# Mutating a nanobody against a bacterial antibiotic biosynthesis monooxygenase

The target is a bacterial antibiotic biosynthesis monooxygenase, or possibly one domain of it: MSADTNDTGGNKSFIVIVTPRARPDKVDSARHALEAIAEPTRANPDCYEFRIFQDKNDLQSFTLIERWVSLDAVLVHGRRDYMAEYMALKDDIFETPPRGKFFHELSTARSDD

The binder starts as this nanobody: QVQLQESGGGLVQAGGSLRLSCAASERIFRNYNIGWFRQAPGREREFLAQILLILNFPYYAESVKDRTTISRDNAKNTVYLEMNNLNADDTGIYFCAASDPDNIYLWEGPDYWGQGTQVTVSS

A model of the two together, with the target as the first chain:
């Protein structure tokens, strides 16, 4: 992603939604692994939002909602040291690979007027 | 079954440039993120660059980004790696690799590897 200097919306951003599924016997491990990367990720100035949710009806299912300045920022994040332990564990703890889908947020809310 | 085939290696003078080609099967080219690694003698494979399907977005390892370009030719199902200002440390086997489209971190483990092409940089 090239420069976003002509972005007049301020918090315009690159949205990532990740829906990993823990293996049945690894739910606690998955929660801990995801929680361990939350604070370092939020401390990254290129990360505007990093929220982790666990499904109330299916404890194996997690959802991450992420807002980043750019796709480049997401890729750089994947190279950081704080991701190293998570990346080493992910195949052992998740039965569906943690996969990101990428979105632009539509400007539809009344509060945006 | 050959999914990825590298070409364009060989001998290059220090300060020169290389351009490698990765011919991909149509299935891999259309559906996978594709990139390049290299392996210097006695070292582990090192990620160099990838081009994602999403937005045709290139991404480079910090160590080479100032002299490296990755690009895609949709007509030929081919991904290219260009690298300038070569030196002896660039000697090695260069591999094309591909990952599932939702795996945007190619350096964490591609699904497919090419056979590799040797690049040798002479002084």
């Amino acid at each position: 992603m090239s420069a976003d200097t002509n972005d007049t919306g301020g918090n315009k951003s690159f949205i990532v939604i990740v829906t990993p599924r823990a293996r049945p016997d690894k739910v606690d491990s998955a929660r801990h692994a995801l929680e361990a990367i939350a604070e370092p990720t939020r401390a990254n100035p290129d990360c505007y939002e990093f929220r982790i949710f666990q499904d109330k009806n299916d404890l194996q299912s997690f959802t991450l909602i992420e807002r980043w300045v750019s796709l480049d920022a997401v890729l750089v994040h994947g190279r950081r040291d704080y991701m190293a332990e998570y990346m080493a564990l992910k195949d052992d703890i998740f039965e569906t690979p943690p996969r990101g889908k990428f979105f632009h947020e539509l400007s539809t809310a009344r509060s945006d007027d | 079954q050959v999914q990825l085939q590298e070409s364009g290696g060989g001998l290059v003078q220090a300060g020169g440039s290389l351009r490698l080609s990765c011919a991909a099967s149509e299935r891999i080219f259309r559906n996978y993120n594709i990139g390049w690694f290299r392996q210097a003698p006695g070292r582990e494979r090192e990620f160099l660059a990838q081009i994602l399907l999403i937005l045709n977005f290139p991404y480079y390892a910090e160590s080479v980004k100032d002299r490296t370009t990755i690009s895609r030719d949709n007509a030929k199902n081919t991904v290219y790696l260009e690298m300038n200002n070569l030196n002896a440390d660039d000697t090695g086997i260069y591999f094309c690799a591909a990952s599932d489209p939702d795996n945007i971190y190619l350096w964490e483990g591609p699904d497919y590897w090419g056979q590799g092409t040797q690049v040798t940089v002479s002084s």

The site spans a helical surface, including target L71, L75, G78 and M87, and a neighboring patch with F102 on a strand and R99 in a loop. From the binder's CDR2, L52, F57 and Y59 gather around target L75. CDR3 stretches from the helical surface to target R99.

Residues are numbered sequentially along each chain, not by an antibody scheme. Every structure and effect on binding here comes from computation rather than experiment. Each trial builds on the best design so far and is compared with it.

## Trial 1: I54M and Y105G

With I54M and Y105G, the nanobody is far less likely to bind, by the model. Binder I54 originally rests on target F102, while Y105 hydrogen-bonds to the backbone of target V74 and lies against L75, G78 and M87. The variant cannot be placed reliably. Losing the tyrosine ring is a plausible cause, though methionine may contribute.

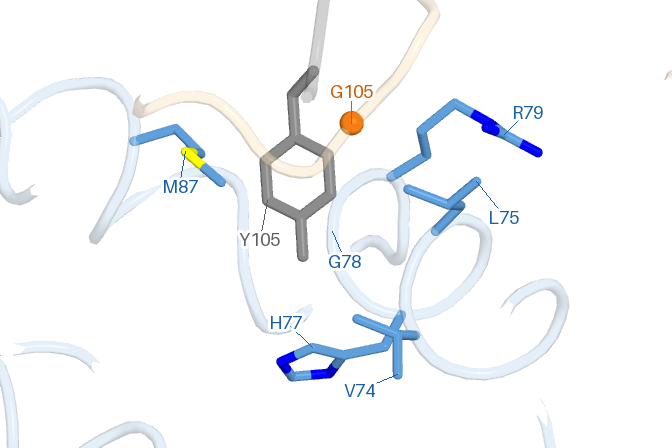
Y105G near target V74, L75 and M87, with the old side chain gray, the new residue orange and target residues blue. Throughout, dashed lines are the polar contacts of just the one model drawn; only those that persist from model to model count as bonds in the text.

## Trial 2: Y59F and D100G

Y59F with D100G is expected to give a much weaker binder. Binder position 59, beside target L75 and R79, loses only a hydroxyl. Glycine removes a salt bridge to target R99 and may loosen CDR3. No dependable structure emerges to separate these effects.

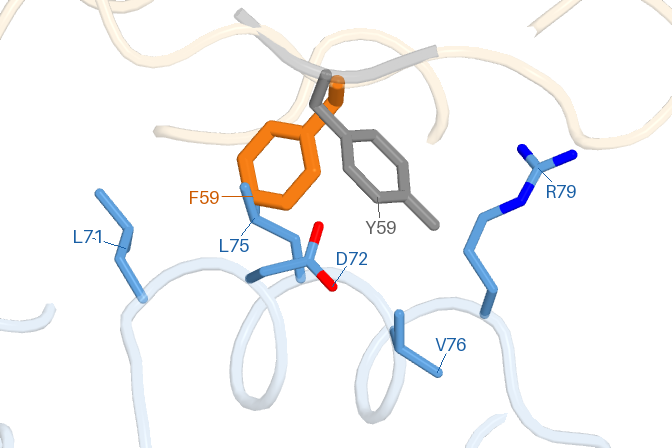
Y59F laid onto the earlier pose, beside target L75 and R79.

## Trial 3: L55R and Y105L

L55R and Y105L make binding much less likely, by the model. Binder L55 only grazes target F14 and L71, so Y105 has more contacts to lose. Leucine may be a poor substitute for its flat ring and hydroxyl, but the variant's placement is uncertain.

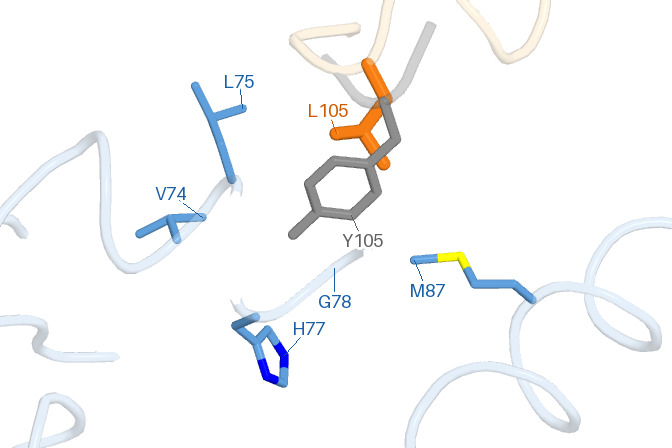
Y105L beside target V74, L75, G78 and M87.

## Trial 4: L55E and E108R

The L55E and E108R variant is expected to be a weaker binder. Position 55 stays peripheral, while binder 108 leaves target M87 and brings a positive charge near target R23, suggesting repulsion. The nanobody shifts, gaining some contacts but pulling its W107 off target G78 and R79.

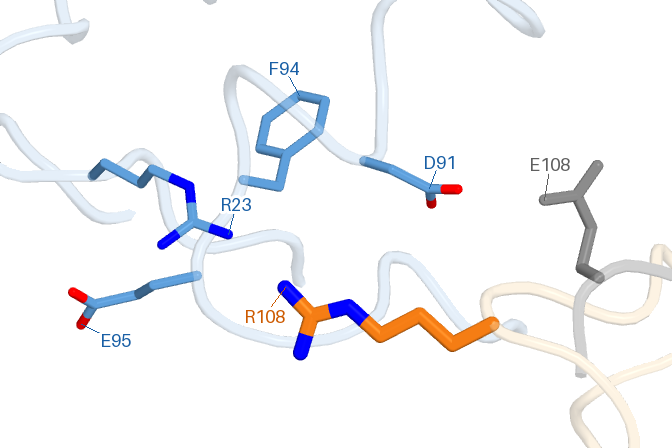
E108R near target R23 and D91, with the old binder laid onto the new pose.

## Trial 5: Y59L and W107Y

By the model, Y59L plus W107Y is far less likely to bind. Both original aromatics lean on target R79, and their smaller replacements may cover it poorly. Without a trustworthy pose, that remains an inference.

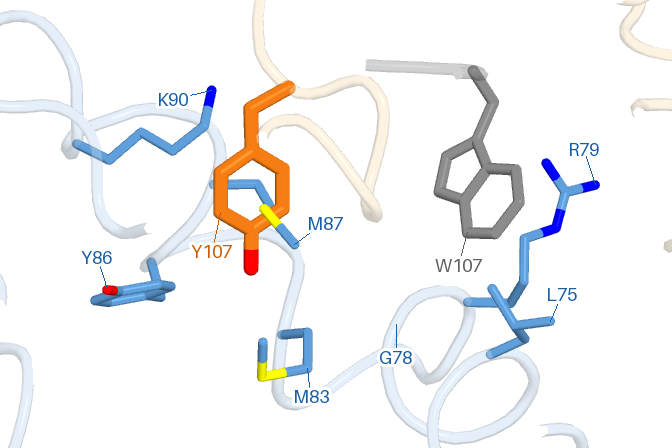
W107Y laid onto the earlier pose, near target G78, R79 and M87.

## Trial 6: L55M and I104L

L55M and I104L yield what is expected to be a weaker binder. Binder M55 merely brushes target F14. L104 keeps target F102 but loses L75, and binder W107 slips off target G78. Both swaps preserve hydrophobicity, so shape probably matters.

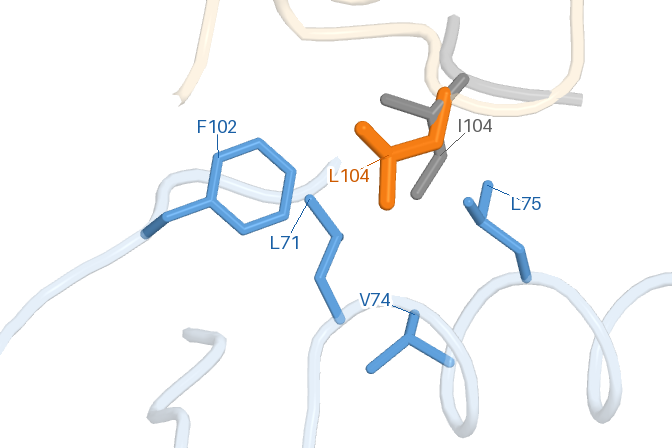
I104L beside target L75 and F102.

## Trial 7: F57G and I104W

Binding is far less likely with F57G and I104W, by the model. Glycine deletes a ring that covers target L71, D72 and L75, and tryptophan may be too bulky beside target L75 and F102. Either could explain why no clear binding mode appears.

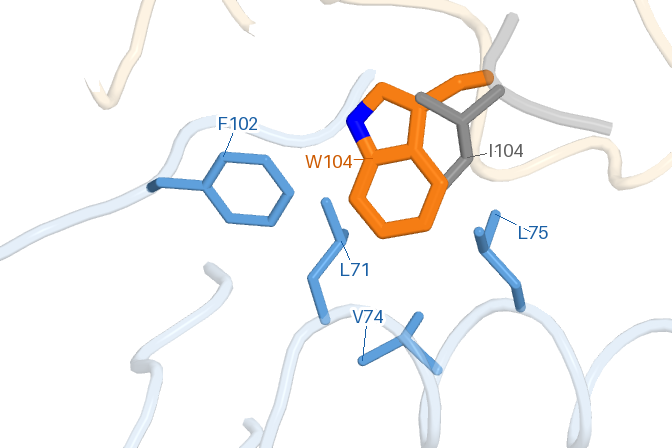
I104W near target V74, L75 and F102.

## Trial 8: L55E and D100F

L55E with D100F is expected to give a stronger binder, and both mutations are carried forward. Binder E55 settles against target L71. F100 gives up the salt bridge to target R99 and hardly reaches it, but binder D102 and D111 now pair with that arginine. The gain may reflect this reorganization, though neither mutation is tested alone.

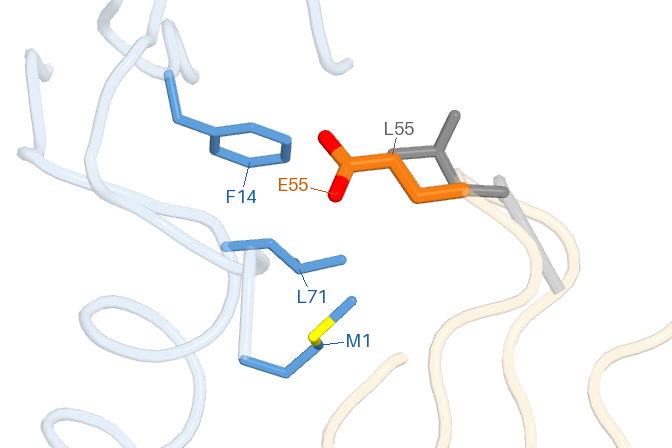
L55E beside target F14 and L71.

## Trial 9: Y59F and Y105I

Y59F and Y105I are expected to produce a far weaker binder. Isoleucine cannot reproduce the tyrosine's side-chain hydrogen bond to target V74, and its branched shape may fit the helical surface badly. The complex is too uncertain to confirm this or reveal the role of Y59F.

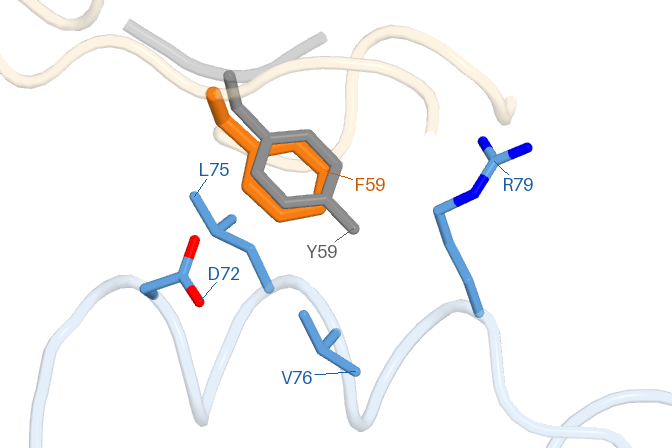
Y59F near target L75, V76 and R79.

## Trial 10: N103V and Y105R

After N103V and Y105R, the model finds binding much less likely. Binder N103 previously touches target R99, and arginine at 105 brings charge to a largely nonpolar patch around target V74, L75 and M87. That mismatch is plausible, but no reliable pose supports it.

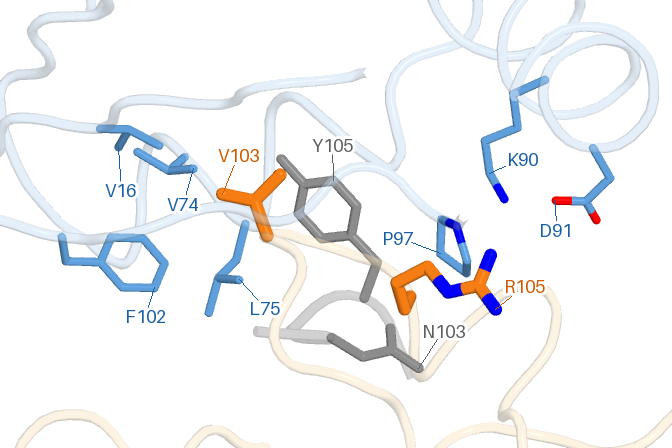
Y105R and N103V with target V74, L75, K90 and F102.

## Trial 11: F57Y and Y59F

The F57Y and Y59F variant is expected to be a stronger binder and becomes the best design so far. Binder Y57 keeps its contacts with target L71, D72 and L75 and adds a hydrogen bond to D72. Binder F59 retains target L75 and R79 and gains V76.

Both rings survive, with a hydroxyl added beside a carboxylate and removed beside nonpolar residues. Y59F also appears in trials 2 and 9, which suggests that its partners drive those losses, or that its effect depends on context.

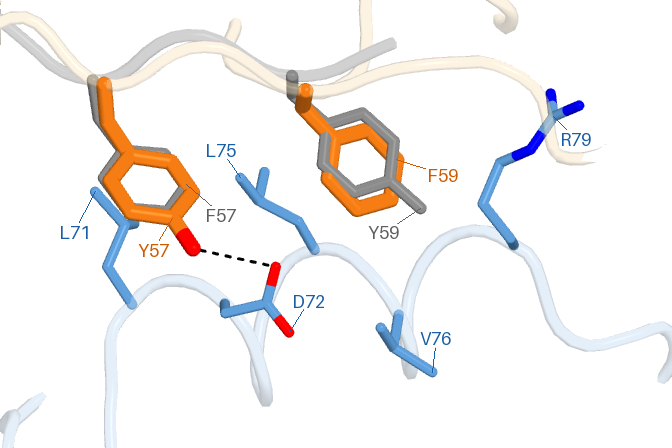
F57Y and Y59F along target L71, D72, L75, V76 and R79.

## Trial 12: F100M and Y105W

F100M and Y105W leave the nanobody less likely to bind, by the model. Binder M100 remains marginal. W105 keeps a hydrogen bond to target V74 and reaches H77 and M83, while binder E108 pairs with target K90. However, binder W107 loses its hydrogen bond to target G78, and binder D111 its salt bridge to target R99. These losses may outweigh the gains.

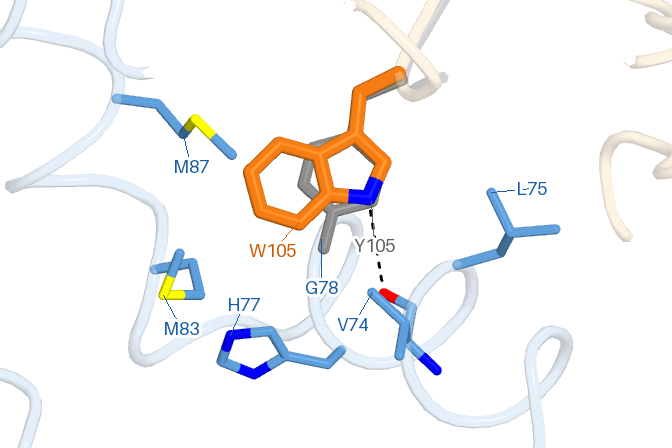
Y105W among target V74, H77, M83 and M87.

## Trial 13: I54T and E55F

Combining I54T and E55F is expected to make a much weaker binder. Binder T54 keeps target F102 but loses F14, which binder F55 now contacts along with target H104. Binder W107 again loses its bond to target G78. Polar threonine may suit this aromatic patch poorly.

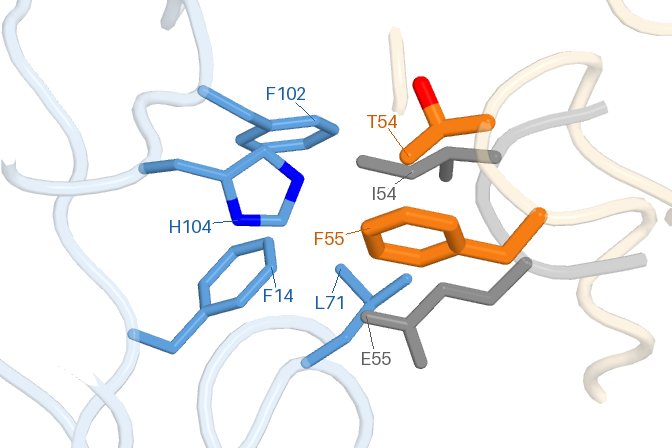
I54T and E55F near target F14, F102 and H104.

## Trial 14: E55D and W107Q

With E55D and W107Q, modelled binding becomes far less likely. The shorter D55 falls away from target L71. Binder Q107 and Q50 hydrogen-bond to target R79, but the tryptophan's contacts with target L75 and G78 vanish. Polar bonds seem a poor trade for a broad ring here.

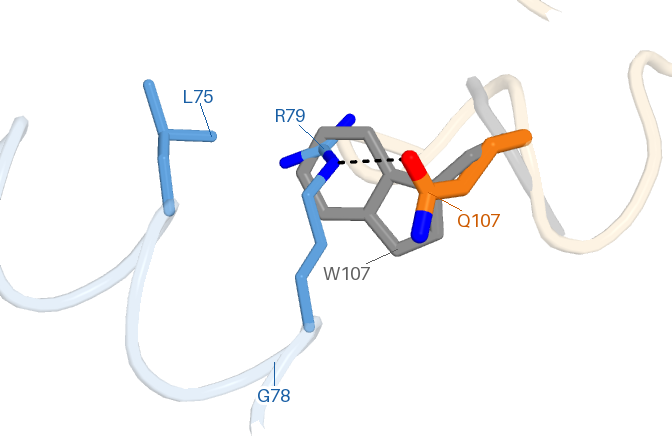
W107Q beside target L75, G78 and R79.

## Trial 15: I104F and E108Y

I104F plus E108Y is expected to be a stronger binder, and both mutations are kept. Binder F104 trades target L75 for V16, V74 and G100 while holding F102. Binder Y108 retains target M87, adds A84 and hydrogen-bonds to the backbones of G78 and A84.

Elsewhere, binder D102 forms a backbone-to-backbone hydrogen bond with target G100, and binder E55 eases off target L71. Both rings plausibly fill unused space, but their contributions cannot be separated.

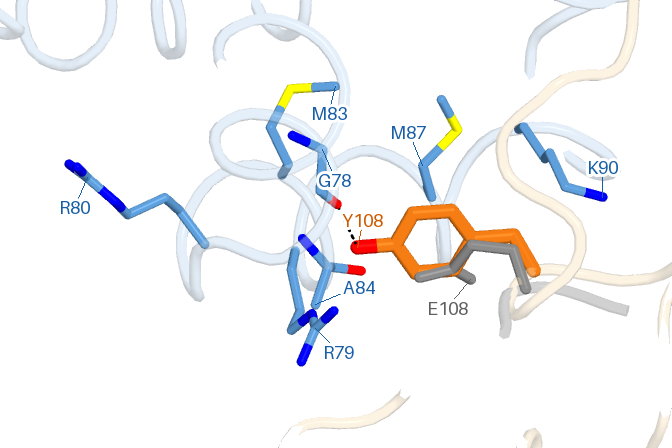
E108Y among target G78, A84 and M87.

## Trial 16: E55F and Y108L

E55F and Y108L are expected to leave a far weaker binder. Binder F55 presses on target F14 and L71, but L108 retains only target M87, losing both hydrogen bonds. Binder Y105 also parts from that methionine. Extra contact at the edge apparently cannot compensate.

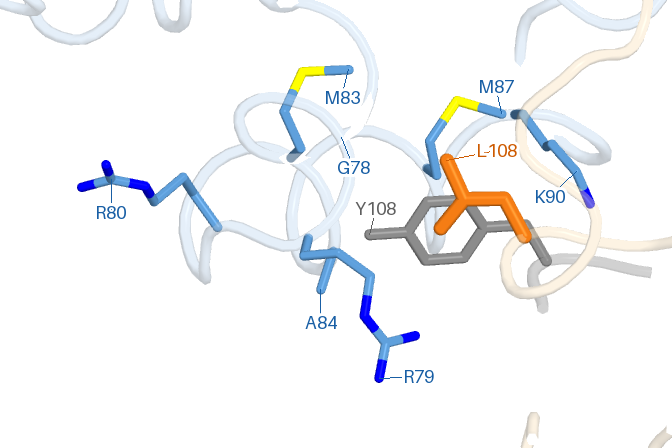
Y108L near target G78, A84 and M87.

## Trial 17: L52S and F59I

The L52S and F59I variant is much less likely to bind, by the model. Serine removes nonpolar bulk facing target L71 and L75, and isoleucine replaces the ring over target L75, V76 and R79. No convincing pose results, perhaps because CDR2 no longer covers the helix.

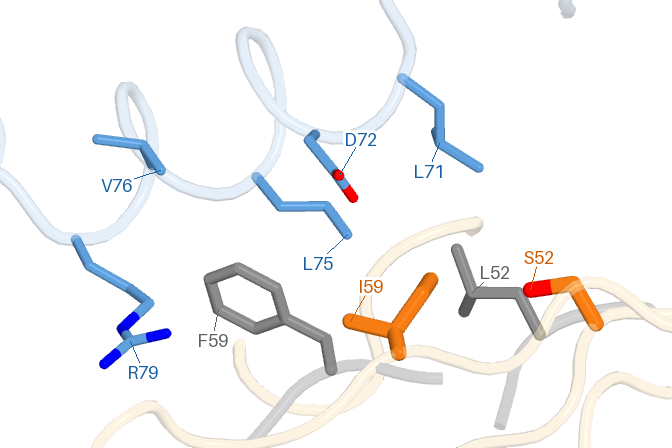
F59I and L52S with target L71, L75, V76 and R79.

## What this target wants from a binder

The best design overall comes from trial 15 and carries L55E, F57Y, Y59F, D100F, I104F and E108Y. It has a confidently modelled interface and is expected to be a much stronger binder than the start.

Its sequence is: QVQLQESGGGLVQAGGSLRLSCAASERIFRNYNIGWFRQAPGREREFLAQILLIENYPFYAESVKDRTTISRDNAKNTVYLEMNNLNADDTGIYFCAASFPDNFYLWYGPDYWGQGTQVTVSS

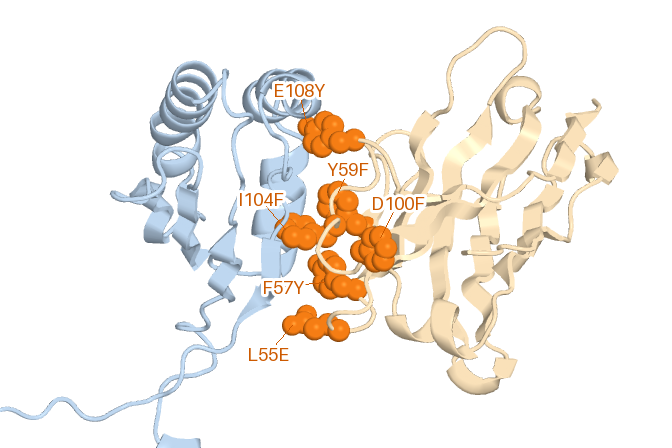
The final complex, with the target pale blue, the binder pale orange and side chains that differ from the start as orange spheres.

The predictions favor nonpolar cover around target L75, supplied by binder L52, Y57 and F59, with the Y57 hydroxyl reaching target D72. Against the strands around target F102, they favor binder I54 and F104. Binder Y105, W107 and Y108 each combine an aromatic surface with hydrogen bonding to the target's helical backbone. Acidic binder D102 and D111 pair with target R99, so position 100 need not be acidic.

Because mutations come in pairs, individual preferences remain inferences. The predictions argue most consistently against replacing binder Y105. They also disfavor shrinking W107, removing the rings at 57, 59 or 108, putting small polar residues at 52 or 54, and placing a positive charge at 108.